The starting design was an 84-residue minibinder against a DUF306 domain-containing protein from Acinetobacter.

Target sequence: MLKQLFVAGLISTALALTACETVPTQIQQEKSLALMQNKIWILTHIGAVEYKTDPSAHNVPSIQFDAATLRFTGADGCNRLLGSYTVKGYQLDLGQIASTKMMCENTTELAEKYNHALSQVAGYQSYNRTLKLLDRNGNVVLRYALK

Starting binder: DLFPYGPPAIEIDVNGKKFTIEIEAIGGFIYVEIKQTVTDEERKEIVKMLRELIELIESEKIKEVLRKFADELEKGKKSYKAKN

Co-folded model of the target and the binder:
């Protein structure tokens, strides 16, 4: 009780400063996060390069962000991926990754490029049926379409 | 899974270290092991992440084997042998 009231007091002070600037921003951030979570996103681009992906293909490059567990899951064109994530505003940090390690003759280069781009992720933007993952400089490193 | 043999390895990152779980089918058996030294703290995190990753694997045979390996790893064992 007392600890919650102290935290609420500090949050209220921070929100007062932020509320002068960012109340619509906080609502937009919450909507953007909800749009990203609990959906399957299928890769369309790495950087500026378009990949024509078959959504029915085995281990198609994809990502899903679970809101309850704060885990992401997906595939890189070859292997299954699992990791944690955290979000603060539009900042997105991908955590420790577990993966299968199969050899895939036709998708080795794609998987390498995809995983390199994933390692650069520091932010996100979601709008309608599009998800963009951004590096720390704001460059789009990955683009997805909603499945 | 279109390929019933499953992956030859699983890699798990724990606190910046990469741990490899090797999977090999020889002579009608499936062998699973971690050759690296694993601390108790690392073992707990590896087991937790492994149990979650297992559910993403399509081969029911490999999932069964890996679940049993996860149980053995939790007890401190670093290898498991199953009939294929």

All structures were computer models, and all effects on binding were predicted from them rather than measured.

The binder's first strand paired with a target strand, with Ala9, Glu11 and Asp13 making backbone hydrogen bonds to target Lys101, Ser99 and Ile97. Beside it, the binder's helix laid Met49, Glu52, Leu53 and Leu56 across the target's sheet, over Arg71, Thr73, Arg80, Leu82 and Ala98.

## Candidate 1: L2F and D13T

Binder Leu2 had no lasting target contact, while Asp13 paired with target Ile97. Engineered into the starting design, L2F and D13T were predicted to preserve binding, and they were not kept. Phe2 found no partner, and Thr13 retained the hydrogen bond, probably because it involves only backbone atoms.

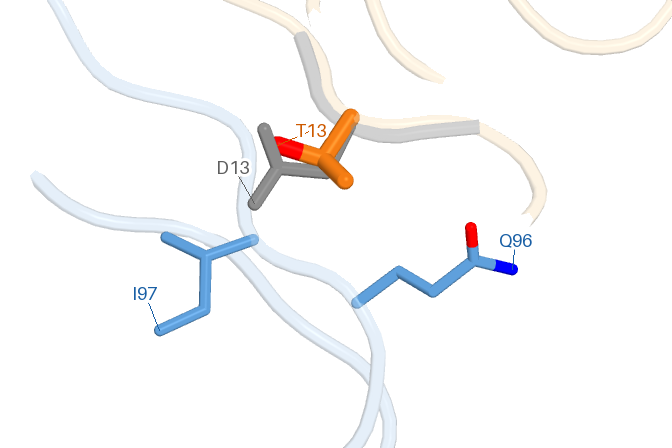
D13T beside target Gln96 and Ile97, with the old side chain gray, the new one orange and target residues blue. Dashes in these pictures mark polar contacts in a single prediction; the discussion ignores those that don't recur across predictions.

## Candidate 2: I12K and D13F

Binder Ile12 rested against target Ala98, next to Asp13's backbone bond. The I12K, D13F form was predicted to grip less tightly and was dropped. It could not be placed reliably on the target. Losing hydrophobic packing may have unsettled the strand, but neither substitution was tested alone.

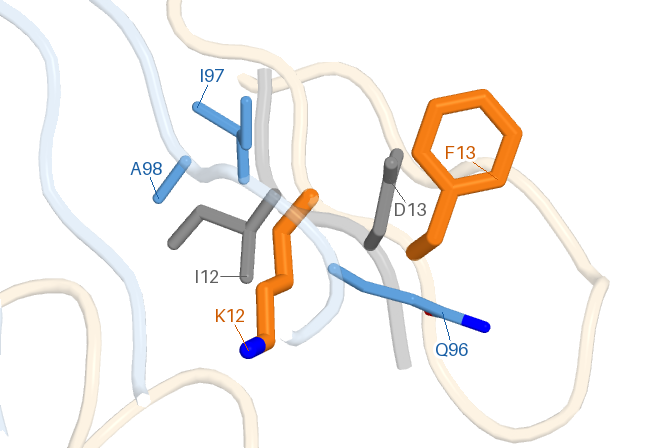
I12K and D13F with target Gln96, Ile97 and Ala98.

## Candidate 3: L56A

Leu56, on the binder's helix, lay against target Thr73 and Arg80. With L56A introduced, binding was expected to weaken greatly, so leucine stayed. No dependable binding arrangement emerged, suggesting that alanine's methyl group was too short to support the helix here.

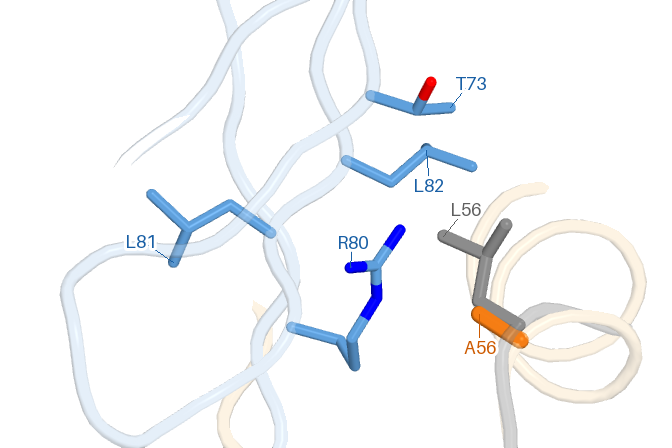
L56A with target Thr73, Arg80, Leu81 and Leu82.

## Candidate 4: Y31D and K48S

Tyr31, in the binder's third strand, made no consistent target contact, while Lys48 on the helix held its positive charge near target Arg71. Together, Y31D and K48S tightened predicted binding, giving a new best design so far. Ser48 hydrogen-bonded to Arg71, and binder Leu53 gained contact with target Arg80. Replacing repulsion with a hydrogen bond was a plausible cause, although Asp31, still without a partner, could have contributed.

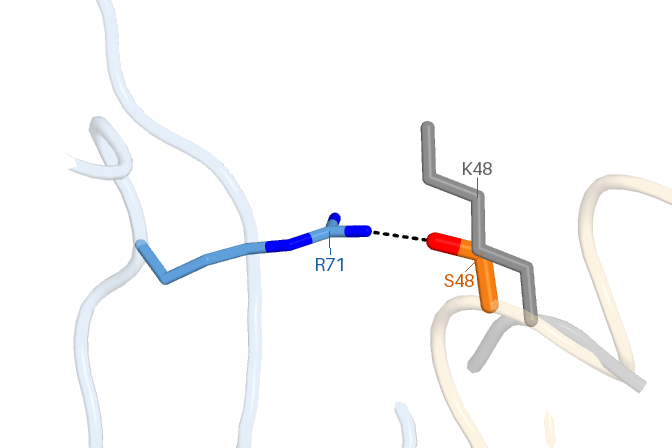
K48S with target Arg71.

## Candidate 5: E11H

In the best design so far, binder Glu11 paired with target Ser99 and lay along Lys101, forming a salt bridge with it. The E11H form gripped less tightly in the predictions and was set aside. Histidine retained the backbone bond and packing but lost the salt bridge, so the negative charge probably mattered.

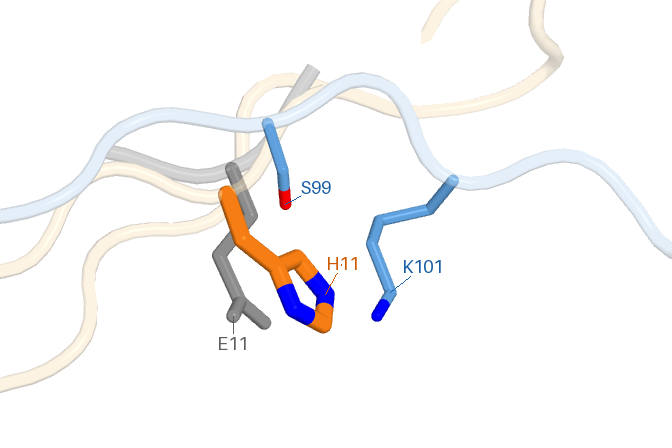
E11H with target Ser99 and Lys101.

## Candidate 6: I10K

Ile10, in the binder's pairing strand, only grazed target Ser99 and Thr100. When I10K was introduced, computed binding weakened sharply, and isoleucine was retained. The variant's placement was uncertain. Such light contacts did not explain the loss, though isoleucine's preference for strands may have helped hold the binder in shape.

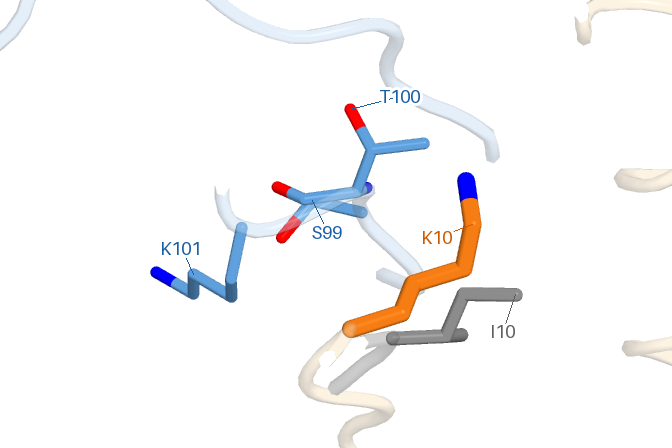
I10K laid onto the earlier design's pose, with target Ser99, Thr100 and Lys101.

## Candidate 7: M49R

Met49 reached from the binder's helix to target Gln96, Ile97 and Ala98. Built into the best design so far, M49R loosened predicted binding and was discarded. Arg49 offered a hydrogen bond to Gln96 in place of that packing, and binder Leu53 lost touch with target Arg80. A charged group apparently suited this largely nonpolar patch poorly.

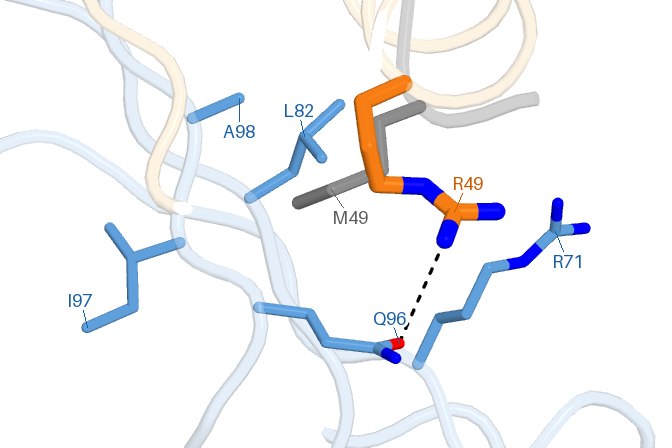
M49R with target Arg71, Leu82, Gln96, Ile97 and Ala98.

## Candidate 8: L53T

Leu53 of the binder's helix nestled among target Arg80, Leu82, Ala98 and Ser99. The L53T form was modelled as holding less tightly, so it went no further. Thr53 reached only Ala98. Binder Asn15 gained a hydrogen bond to target Gln96, and binder Leu56 met target Leu81, but these seemingly could not replace leucine's broad hydrophobic coverage.

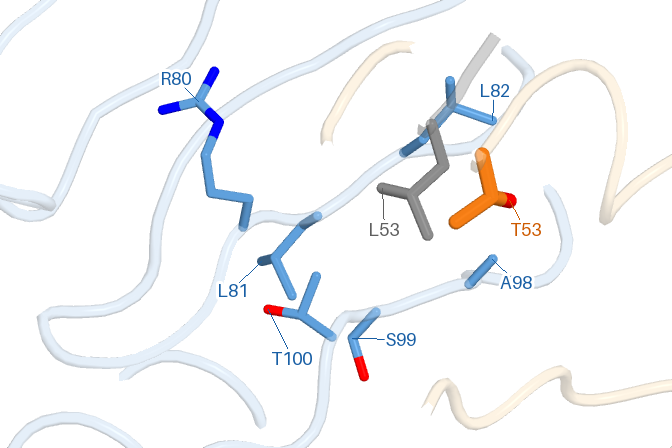
L53T with target Arg80, Leu82, Ala98, Ser99 and their neighbors.

## Candidate 9: I10H

I10H replaced the binder isoleucine that brushed target Ser99 and Thr100. With it, binding was expected to be far weaker, and Ile10 again stayed. As with lysine, no reliable complex emerged. Both results suggested a structural need for a hydrophobic, strand-favoring residue, which the target contacts alone did not reveal.

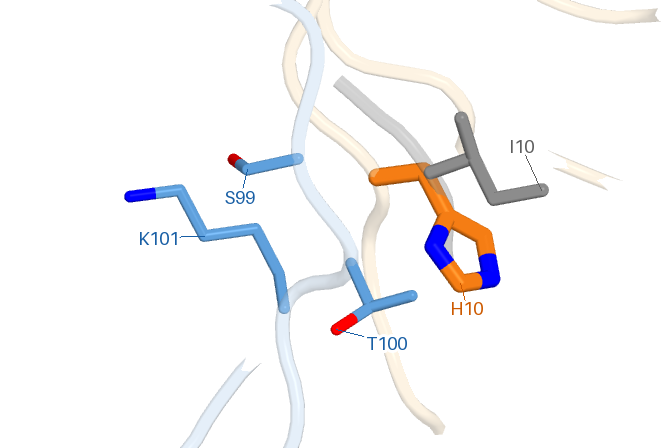
I10H with target Ser99, Thr100 and Lys101.

## Candidate 10: M49W

Binder Met49 still lay over target Gln96, Ile97 and Ala98. Engineered into the binder, M49W greatly tightened predicted binding, and this candidate became the best design so far. Trp49 spanned target Arg71, Leu82 and Ile97, and binder Asp13 also settled against Ile97. Meanwhile, binder Ile12 lost its packing against target Ala98, as did binder Glu52 against Arg71 and Leu82. A hydrophobic side chain less flexible than methionine may have seated the helix better.

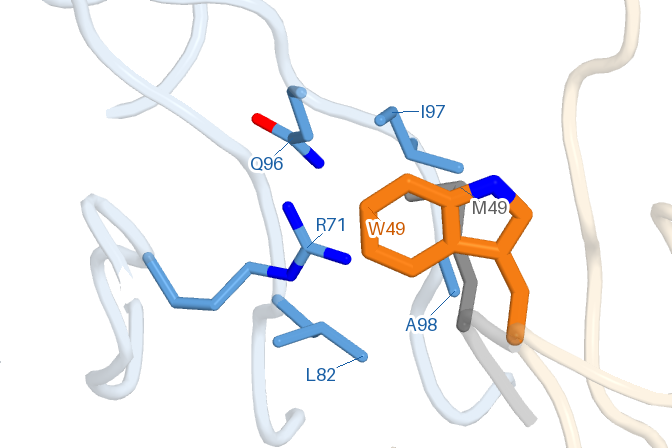
M49W with target Arg71, Leu82, Gln96, Ile97 and Ala98.

## Candidate 11: P8L

Pro8, at the start of the binder's first strand, touched target Lys101 and Met102. The P8L form was predicted to grip more tightly and was carried forward. Leu8 leaned on target Met103 and made a backbone hydrogen bond with Lys101. Proline restricts the backbone and lacks an amide hydrogen, so replacing it probably let the strand pairing extend.

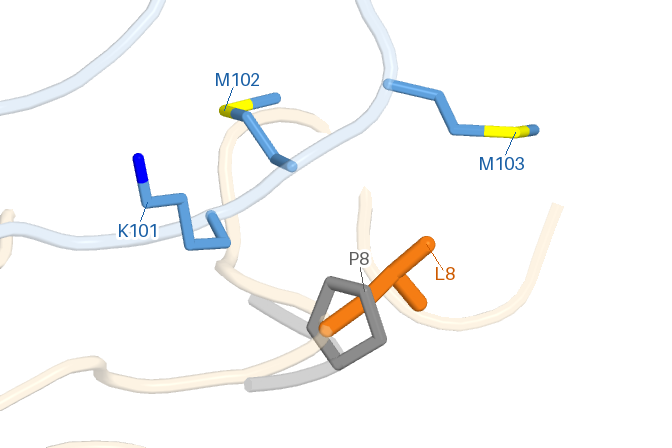
P8L with target Lys101, Met102 and Met103.

## Candidate 12: D13N and E58D

Binder Asp13 paired with and rested against target Ile97, while Glu58, in a binder loop, hydrogen-bonded to target His58. With D13N and E58D introduced, predicted binding stayed about the same, and neither was adopted. Asn13 kept only the backbone bond, and Asp58 traded His58 for a salt bridge with target Arg80. The gains and losses may have cancelled.

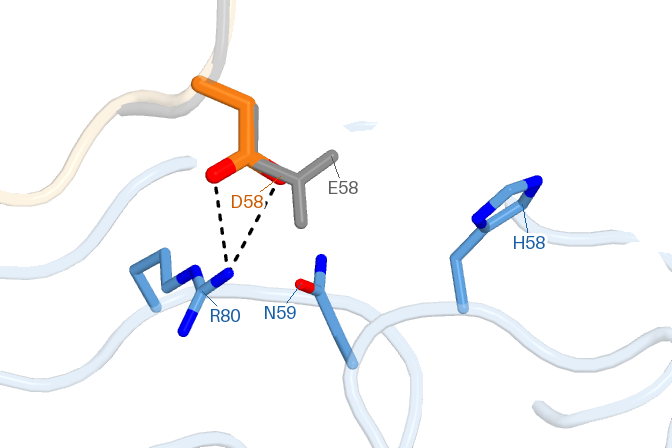
E58D with target His58, Asn59 and Arg80.

## Candidate 13: T37N and V38P

Thr37 and Val38 sat in a binder loop without persistent target contacts. Added to the best design so far, T37N and V38P loosened computed binding and were left out. Neither new residue engaged the target, so contacts offered no explanation. A change in the loop's shape was one possibility.

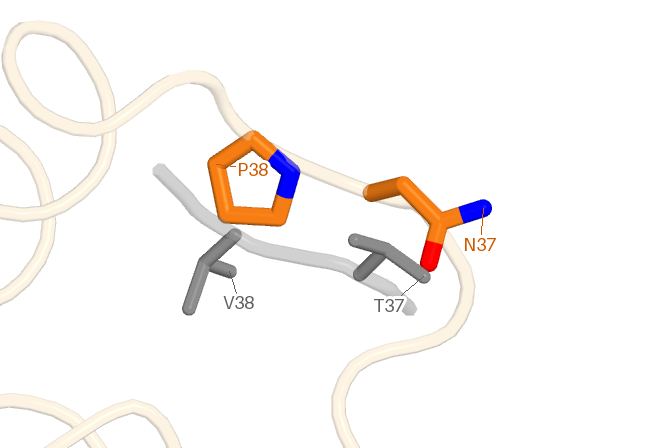
T37N and V38P, with no target residue near enough to draw.

## Candidate 14: E52R and L53F

On the binder's helix, Glu52 formed a salt bridge with target Arg71, and Leu53 covered target Leu82, Ala98 and Ser99. The E52R, L53F form was predicted to grip far less tightly and was rejected. Arg52 pressed a like charge against Arg71. Phe53 touched more of the sheet, but binder Leu56 and Ile57 lost their packing against target Arg80 and Thr100, respectively. Repulsion, crowding or both could have been responsible.

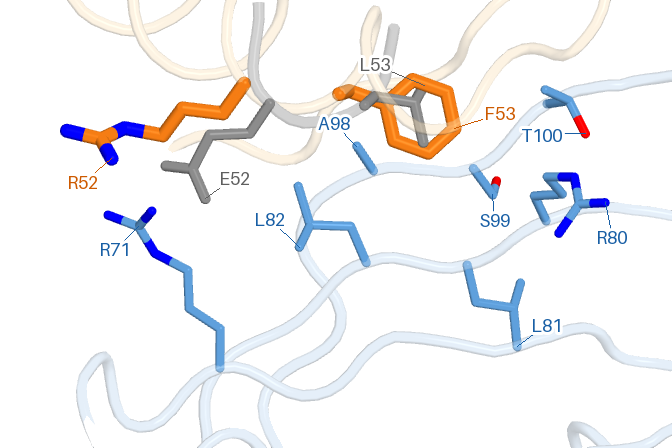
E52R and L53F with target Arg71, Arg80, Leu82, Ala98, Thr100 and their neighbors.

## Candidate 15: W49L

Binder Trp49 contacted target Arg71, Leu82 and Ile97. When W49L was introduced, binding was expected to remain much the same, and tryptophan was kept. Leu49 touched only Ile97, so tryptophan's size and wider contacts were apparently dispensable. Both residues are hydrophobic and less flexible than methionine, which may have mattered more.

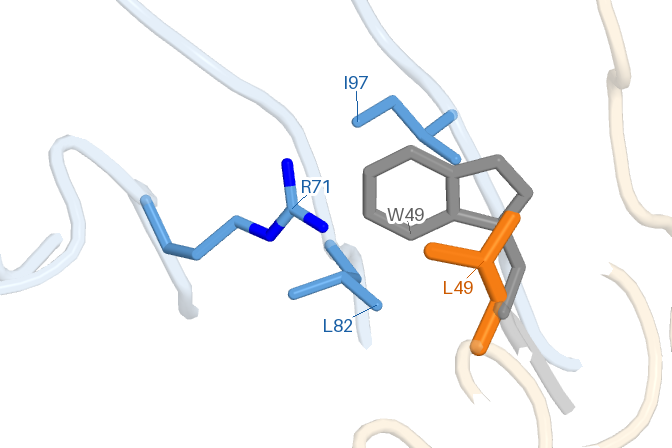
W49L with target Arg71, Leu82 and Ile97.

## Candidate 16: G6L

Gly6, in the loop before the binder's first strand, made only glancing contact with target Met102. Placed in the best design so far, G6L loosened predicted binding and was not retained. Leu6 found no stable partner, and binder Pro7 left target Thr100. Binder Leu8 shifted from target Met103 to Met102 and lost its backbone bond to Lys101. Glycine's flexibility probably helped the adjoining strand line up.

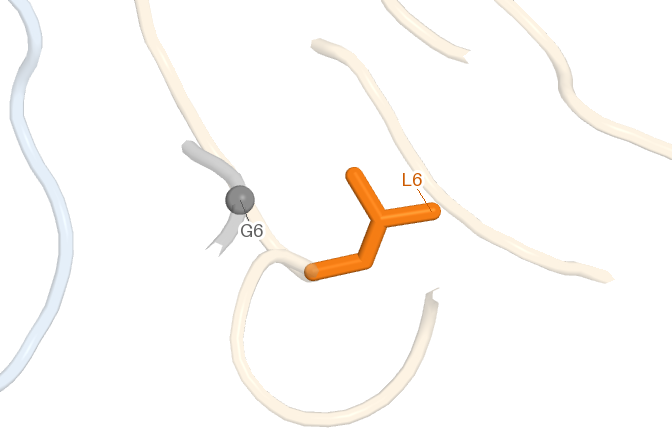
G6L, with the old binder laid onto the new pose and no target residue near enough to draw.

## The final design

The best design overall was candidate 11, carrying P8L, Y31D, K48S and M49W. It was predicted to bind far better than the starting design, and its interface was modelled with confidence.

Final binder: DLFPYGPLAIEIDVNGKKFTIEIEAIGGFIDVEIKQTVTDEERKEIVSWLRELIELIESEKIKEVLRKFADELEKGKKSYKAKN

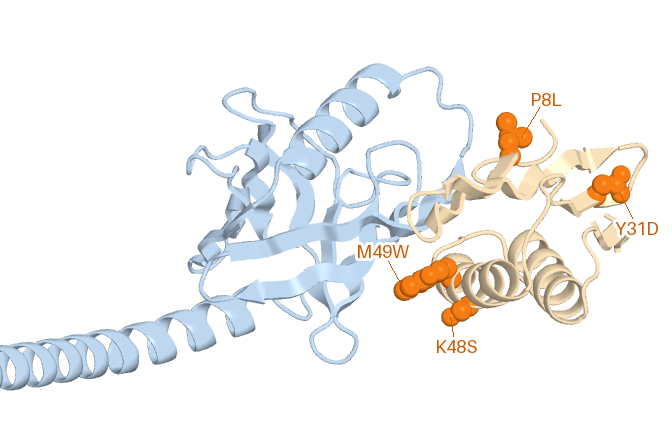
The final complex, with the target pale blue, the binder pale orange and side chains that differ from the start as orange spheres.

The predictions favored a binder strand paired with the target from Ile97 to Lys101, through the backbones of binder positions 8, 9, 11 and 13. Along this stretch they preferred flexible Gly6, leucine over proline at 8, hydrophobic Ile10 despite its scant contact, and acidic Glu11 facing target Lys101. Binder position 13 tolerated threonine or asparagine, each tested alongside another substitution.

On the binder's helix, they favored hydrophobic side chains covering the target's sheet: tryptophan or leucine at 49, and leucine at 53 and 56. Near target Arg71, the preferred design carried neutral Ser48 and acidic Glu52. The features to avoid, by these predictions, were positive charge at binder positions 48, 49 and 52 (isolated only at 49), smaller side chains at 53 and 56, lysine or histidine at 10, and a bulky replacement for Gly6.